# Side-chain swaps in a nanobody against a ferredoxin subunit

The surface this nanobody covers is a patch of strands and loops, where acidic side chains lie beside tyrosines and small residues. It belongs to a protein annotated as the ferredoxin subunit of a nitrite reductase or ring-hydroxylating dioxygenase, possibly a single domain of it. All structures and binding outcomes here are computed, with no affinity measurements behind them.

Target: METEPRIATLERVPAESTFLFRVRNGDDEVREAILVRAGEDVACWLNYCQHFTHIKLDKGSGAAMRNGELVCENHGAYFEADSGICTYGPCEGATLPELEVTVDDGDVYLTDDAYEFVDTGPIEDDGDLTSTSNVEF

Starting nanobody: QVQLQESGGGLVQAGGSLRLSCAASGIIFGNTVMAWYRQTPGKQRERIAIITPGGYTHYVDSVKGRFTISRDDAKNTMYLQMNSLIPEDTAVYYCNLRVYEDGERDEFWGRGTQVTVSS

Numbering runs sequentially along each chain and follows no antibody scheme. The target's strands present E69, Y78, E80, I85, T87 and Y88, and its loops add N67, E92 and G93. Each trial alters the nanobody and is compared with the parent sequence, the best design so far.

## Trial 1: T52W

T52, in CDR2, rests against the target's T87 and E92 and hydrogen-bonds to E92. With tryptophan here, predicted binding is weaker. No reliable pose emerges, but the large ring probably cannot fit where threonine's hydroxyl reaches the carboxylate.

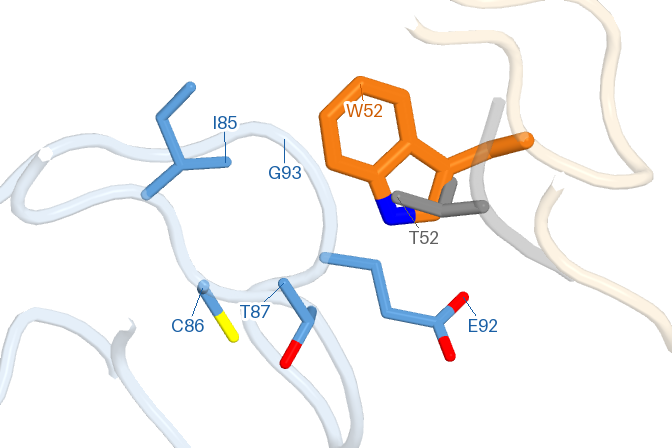
T52W near target I85, C86, T87, E92 and G93, with the old side chain gray, the new one orange and target residues blue. Dashes in these pictures mark polar contacts in a single prediction; the text goes by what most predictions agree on, which may be fewer bonds.

## Trial 2: Y56Q and R98L

Y56, in CDR2, lies against target E92 and G93, while R98, in CDR3, forms salt bridges with target E69 and E80. Swapping both brings a predicted loss, and the binder cannot be placed with confidence. Removing either the ring or the positive charge could be responsible.

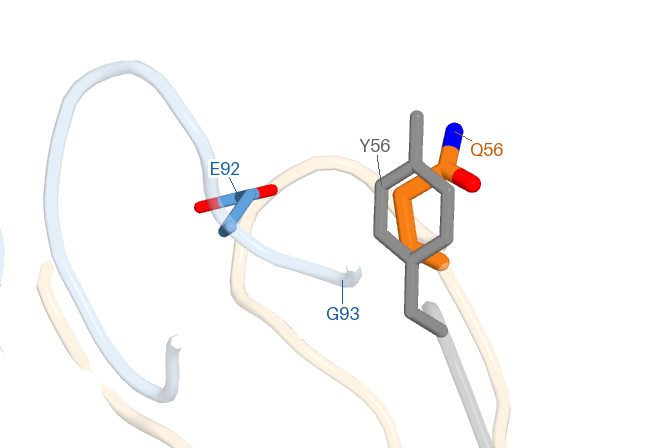
Y56Q beside target E92 and G93.

## Trial 3: G54V and Y100G

The backbone of G54, in CDR2, hydrogen-bonds to target E92. Y100, in CDR3, hydrogen-bonds to target E69 and T87 and contacts E69, Y78 and Y88. Predicted binding weakens, with no dependable pose. Glycine cannot replace tyrosine's ring or hydroxyl, though branched valine might also strain CDR2.

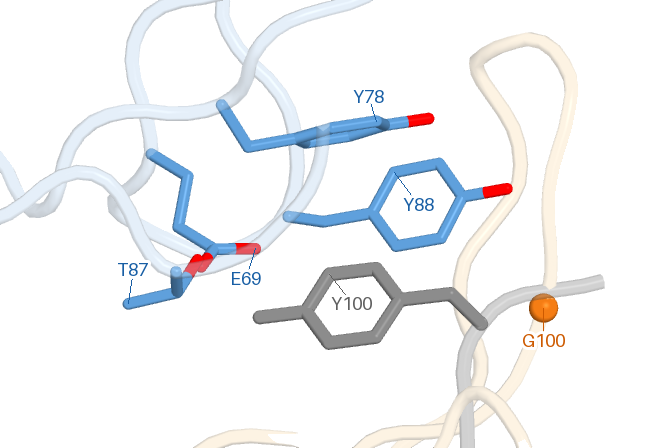
Y100G with target E69, Y78, T87 and Y88.

## Trial 4: H58R

H58, in CDR2, leans on target I85. Arginine leaves predicted binding about the same, so the parent stays. It keeps the I85 contact and adds hydrogen bonds to target T95 and the G93 backbone. Such bonds may only repay the cost of displacing water and ordering a long side chain.

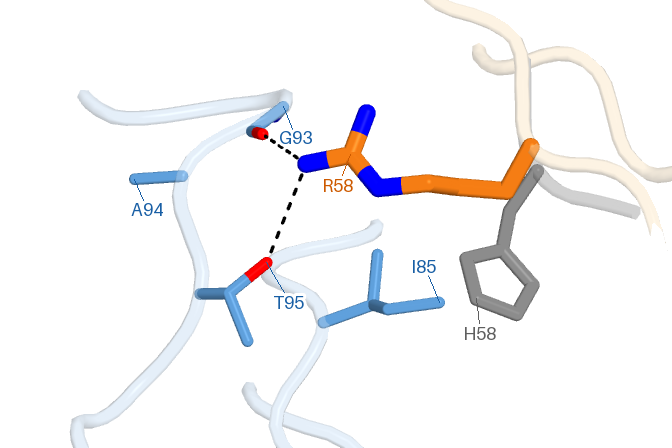
H58R with target I85, G93, A94 and T95.

## Trial 5: N31I

N31, in CDR1, sits against target Y88. The swap makes little difference to predicted binding and is not kept. Isoleucine also meets Y88, but the binder's Y100 loses contact with target Y78 and Y88, perhaps cancelling any benefit.

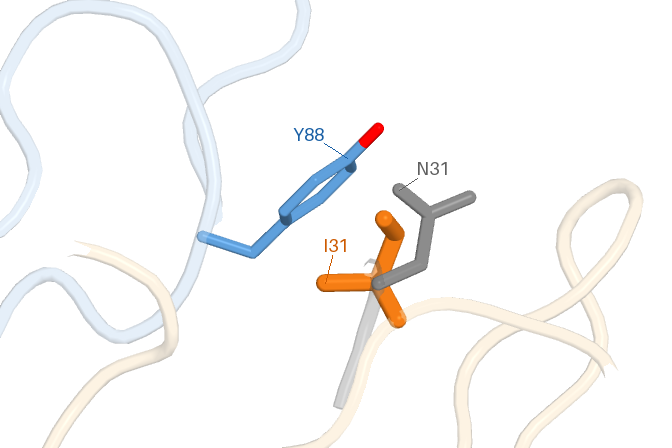
N31I next to target Y88.

## Trial 6: Y56K

Here the CDR2 tyrosine covering target E92 and G93 is changed alone. The result is a predicted loss, without a trustworthy pose. Although lysine could complement the glutamate's charge, this spot seems to prefer a flat ring, which glutamine in trial 2 also lacks.

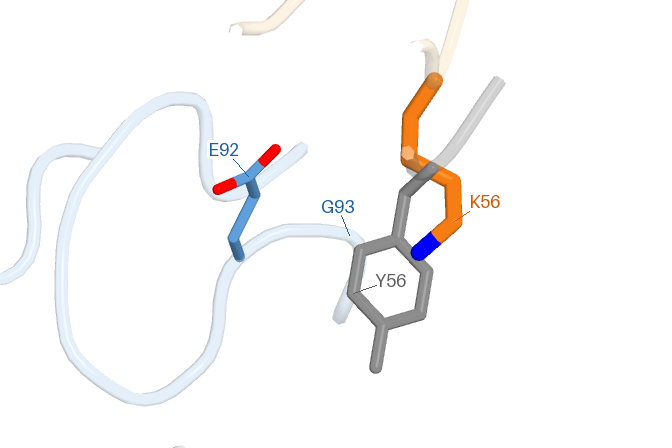
Y56K beside target E92 and G93.

## Trial 7: P53L

P53, in CDR2, contacts target E92. With leucine, predicted binding is stronger, and P53L enters the parent sequence.

L53 only grazes E92. Elsewhere, framework Q44 gains contact with target G39 and E40, including a hydrogen bond to the E40 backbone, while the binder's V33 leaves target T87. Leucine's own contacts do not explain the gain; removing the rigid proline may let the binder settle differently.

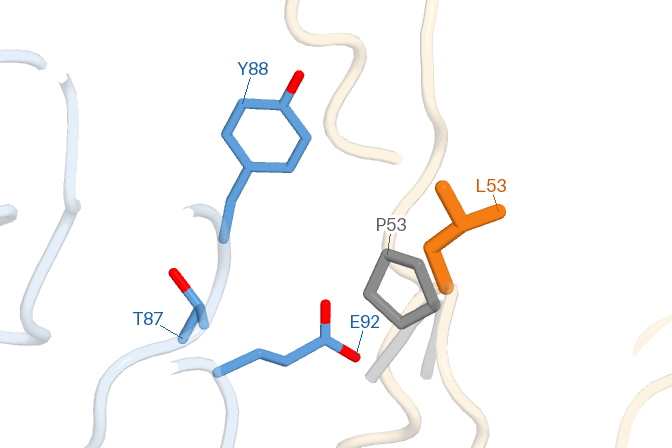
P53L near target T87, Y88 and E92.

## Trial 8: G54R and R105S

G54 hydrogen-bonds to target E92 through its backbone. In the current parent, CDR3's R105 touches target N67, E69 and Y78 and forms a salt bridge with E69. The pair gives a predicted gain, and both swaps are carried forward.

R54 keeps the backbone bond and also lies against E92. S105 gives up the salt bridge, still touches Y78, and hydrogen-bonds to N67 through both backbone and side chain. The binder's V33 returns to target T87 and R98 presses against E69, while Q44 loses its G39 contact and its hydrogen bond to E40. Arginine may suit the acidic loop, and serine may fit better beside N67, but neither can be credited alone.

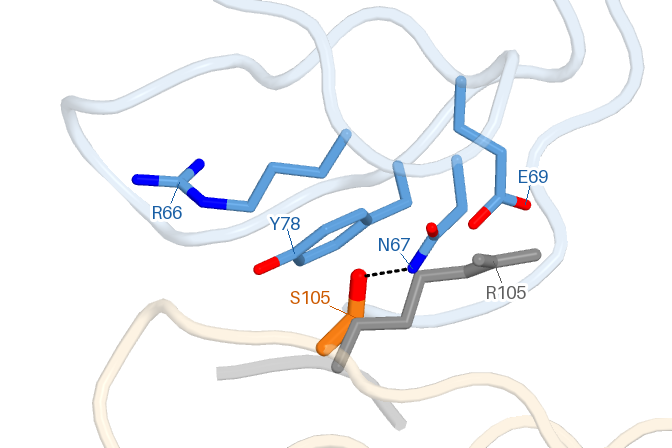
R105S with target R66, N67, E69 and Y78.

## Trial 9: D106Q

D106, in CDR3, only brushes target N67. Predicted binding is essentially unchanged with glutamine, and the parent stands. Q106 is just as peripheral, suggesting that the negative charge contributes little.

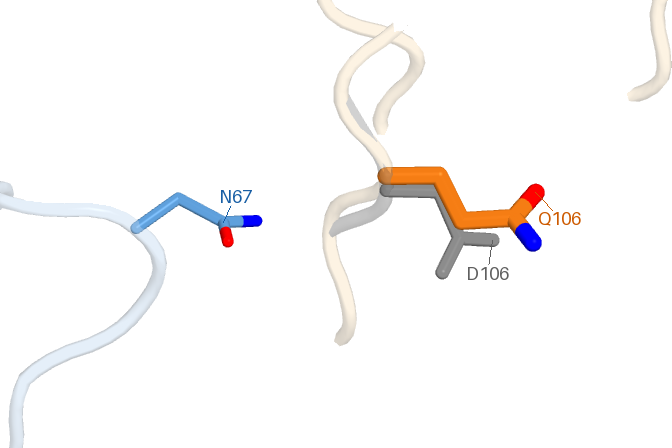
D106Q near target N67.

## Trial 10: D106S

The same aspartate, at the fringe of target N67, now becomes serine. Predicted binding holds level, and the swap is set aside. Serine also makes scant contact, so size seems to matter little here.

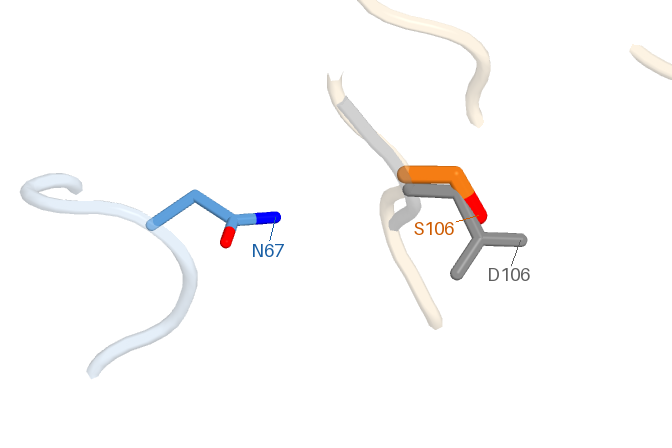
D106S near target N67.

## Trial 11: I50L and T52W

In CDR2, I50 and T52 both rest on target T87, and T52 also touches and hydrogen-bonds to E92. Predicted binding is much weaker.

The nanobody adopts a different pose: L50 meets target K59, while W52 hydrogen-bonds to the K59 backbone and lies along target P122, I123 and E124. As trial 1 suggests, tryptophan probably disrupts the original fit. Leucine's share is unknown.

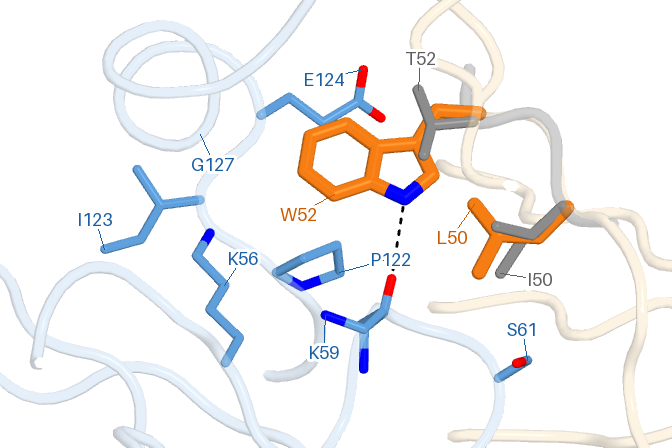
I50L and T52W with target K56, K59, S61, P122, I123, E124 and G127, the old binder overlaid on the new pose.

## Trial 12: I50Q

I50 offers a nonpolar surface to target T87. Glutamine produces a large predicted loss.

Q50 leaves T87 and hydrogen-bonds to target E80. The binder's R54 gains a salt bridge with E92, and Y100 gains contact with E69. These additions do not explain the decline; a plausible cause is that a polar amide poorly replaces the hydrophobic cover over T87.

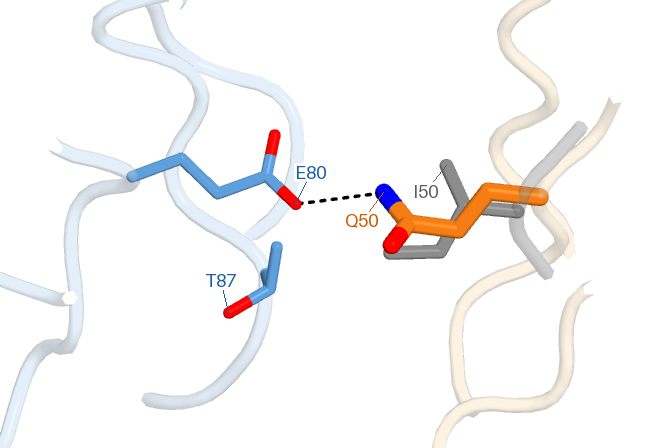
I50Q with target E80 and T87.

## Trial 13: Y100F and D106E

Y100 hydrogen-bonds to target E69 and T87 and nestles against Y78 and Y88, whereas D106 skims N67. Together these CDR3 swaps weaken predicted binding sharply.

F100 keeps the aromatic contacts but loses the hydrogen bonds, and E106 remains marginal. Because position 106 tolerates the earlier swaps, the missing hydroxyl is the likelier cause.

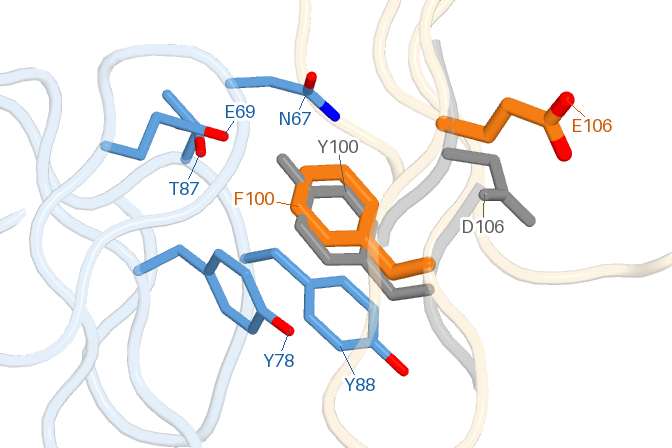
Y100F and D106E with target N67, E69, Y78, T87 and Y88.

## Trial 14: R98Y and E104L

In CDR3, R98 lies against target E69 and pairs with the charges of E69 and E80, while E104 lightly touches target R66 and Y78. A large predicted loss follows, and no convincing pose is found. As in trial 2, removing the arginine may leave those glutamates without a partner, but both trials include another swap.

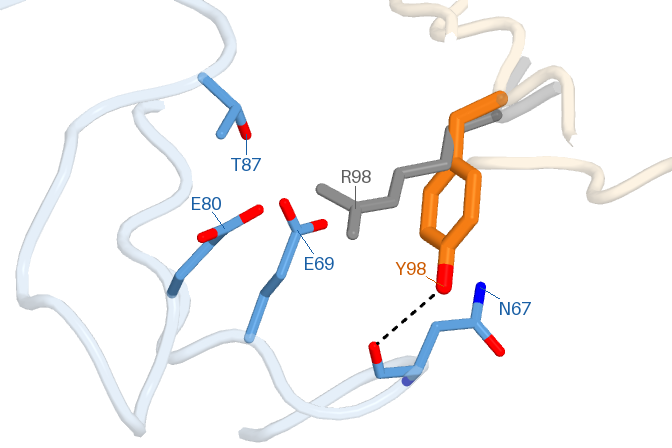
R98Y with target N67, E69, E80 and T87.

## Trial 15: V33T

V33, in CDR1, rests on target T87. Threonine strengthens predicted binding and joins the parent sequence.

T33 hydrogen-bonds to the T87 backbone, and the binder's Y100 gains contact with target E69. Threonine is shaped much like valine, so it probably adds a polar link without crowding the site.

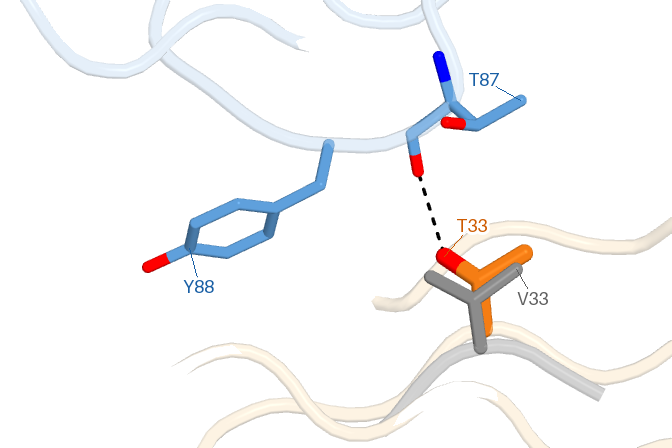
V33T beside target T87 and Y88.

## Trial 16: D106E

D106, still at the edge of target N67, is lengthened to glutamate. Predicted binding hardly moves, and the parent is retained. E106 makes the same faint contact, which supports Y100F as the source of the loss in trial 13.

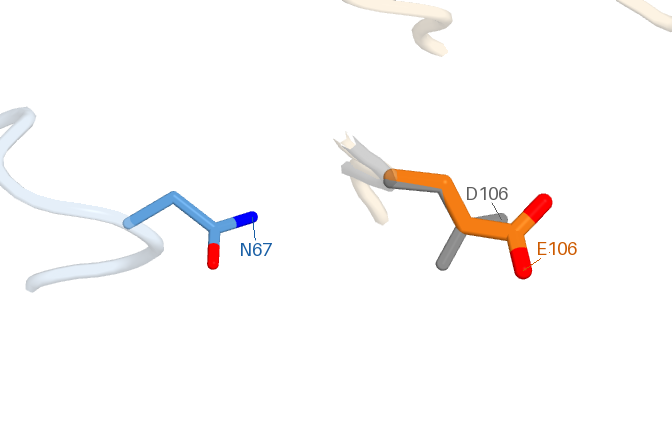
D106E near target N67.

## The final design

The best design comes from trial 15 and carries V33T, P53L, G54R and R105S. Its predicted binding is much stronger than that of the starting nanobody, and its interface is modelled with moderate confidence.

Final nanobody: QVQLQESGGGLVQAGGSLRLSCAASGIIFGNTTMAWYRQTPGKQRERIAIITLRGYTHYVDSVKGRFTISRDDAKNTMYLQMNSLIPEDTAVYYCNLRVYEDGESDEFWGRGTQVTVSS

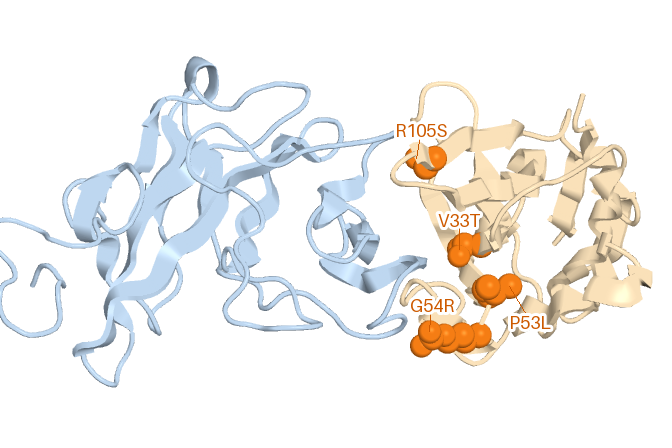
The whole final complex, with the target pale blue, the binder pale orange and side chains that differ from the start as orange spheres.

## What this target wants from a binder

Around target T87, the predictions favor a close fit: nonpolar isoleucine at binder position 50 and small, hydroxyl-bearing threonines at 33 and 52. Along the target's E92 loop they favor tyrosine at 56 and leucine over proline at 53. Arginine at 54 and serine at 105 are supported only as a pair.

In CDR3, the predictions favor tyrosine at 100, its ring against target Y78 and Y88 and its hydroxyl bonded to E69 and T87. Arginine at 98 complements target E69 and E80, although it is never tested alone. Framework R47 also pairs with E80 and is untested.

The swaps tried at binder positions 31, 58 and 106 make little predicted difference. The predictions argue against bulk at 52, a polar amide at 50, and losing the ring at 56 or the hydroxyl at 100, even where a swap creates new hydrogen bonds.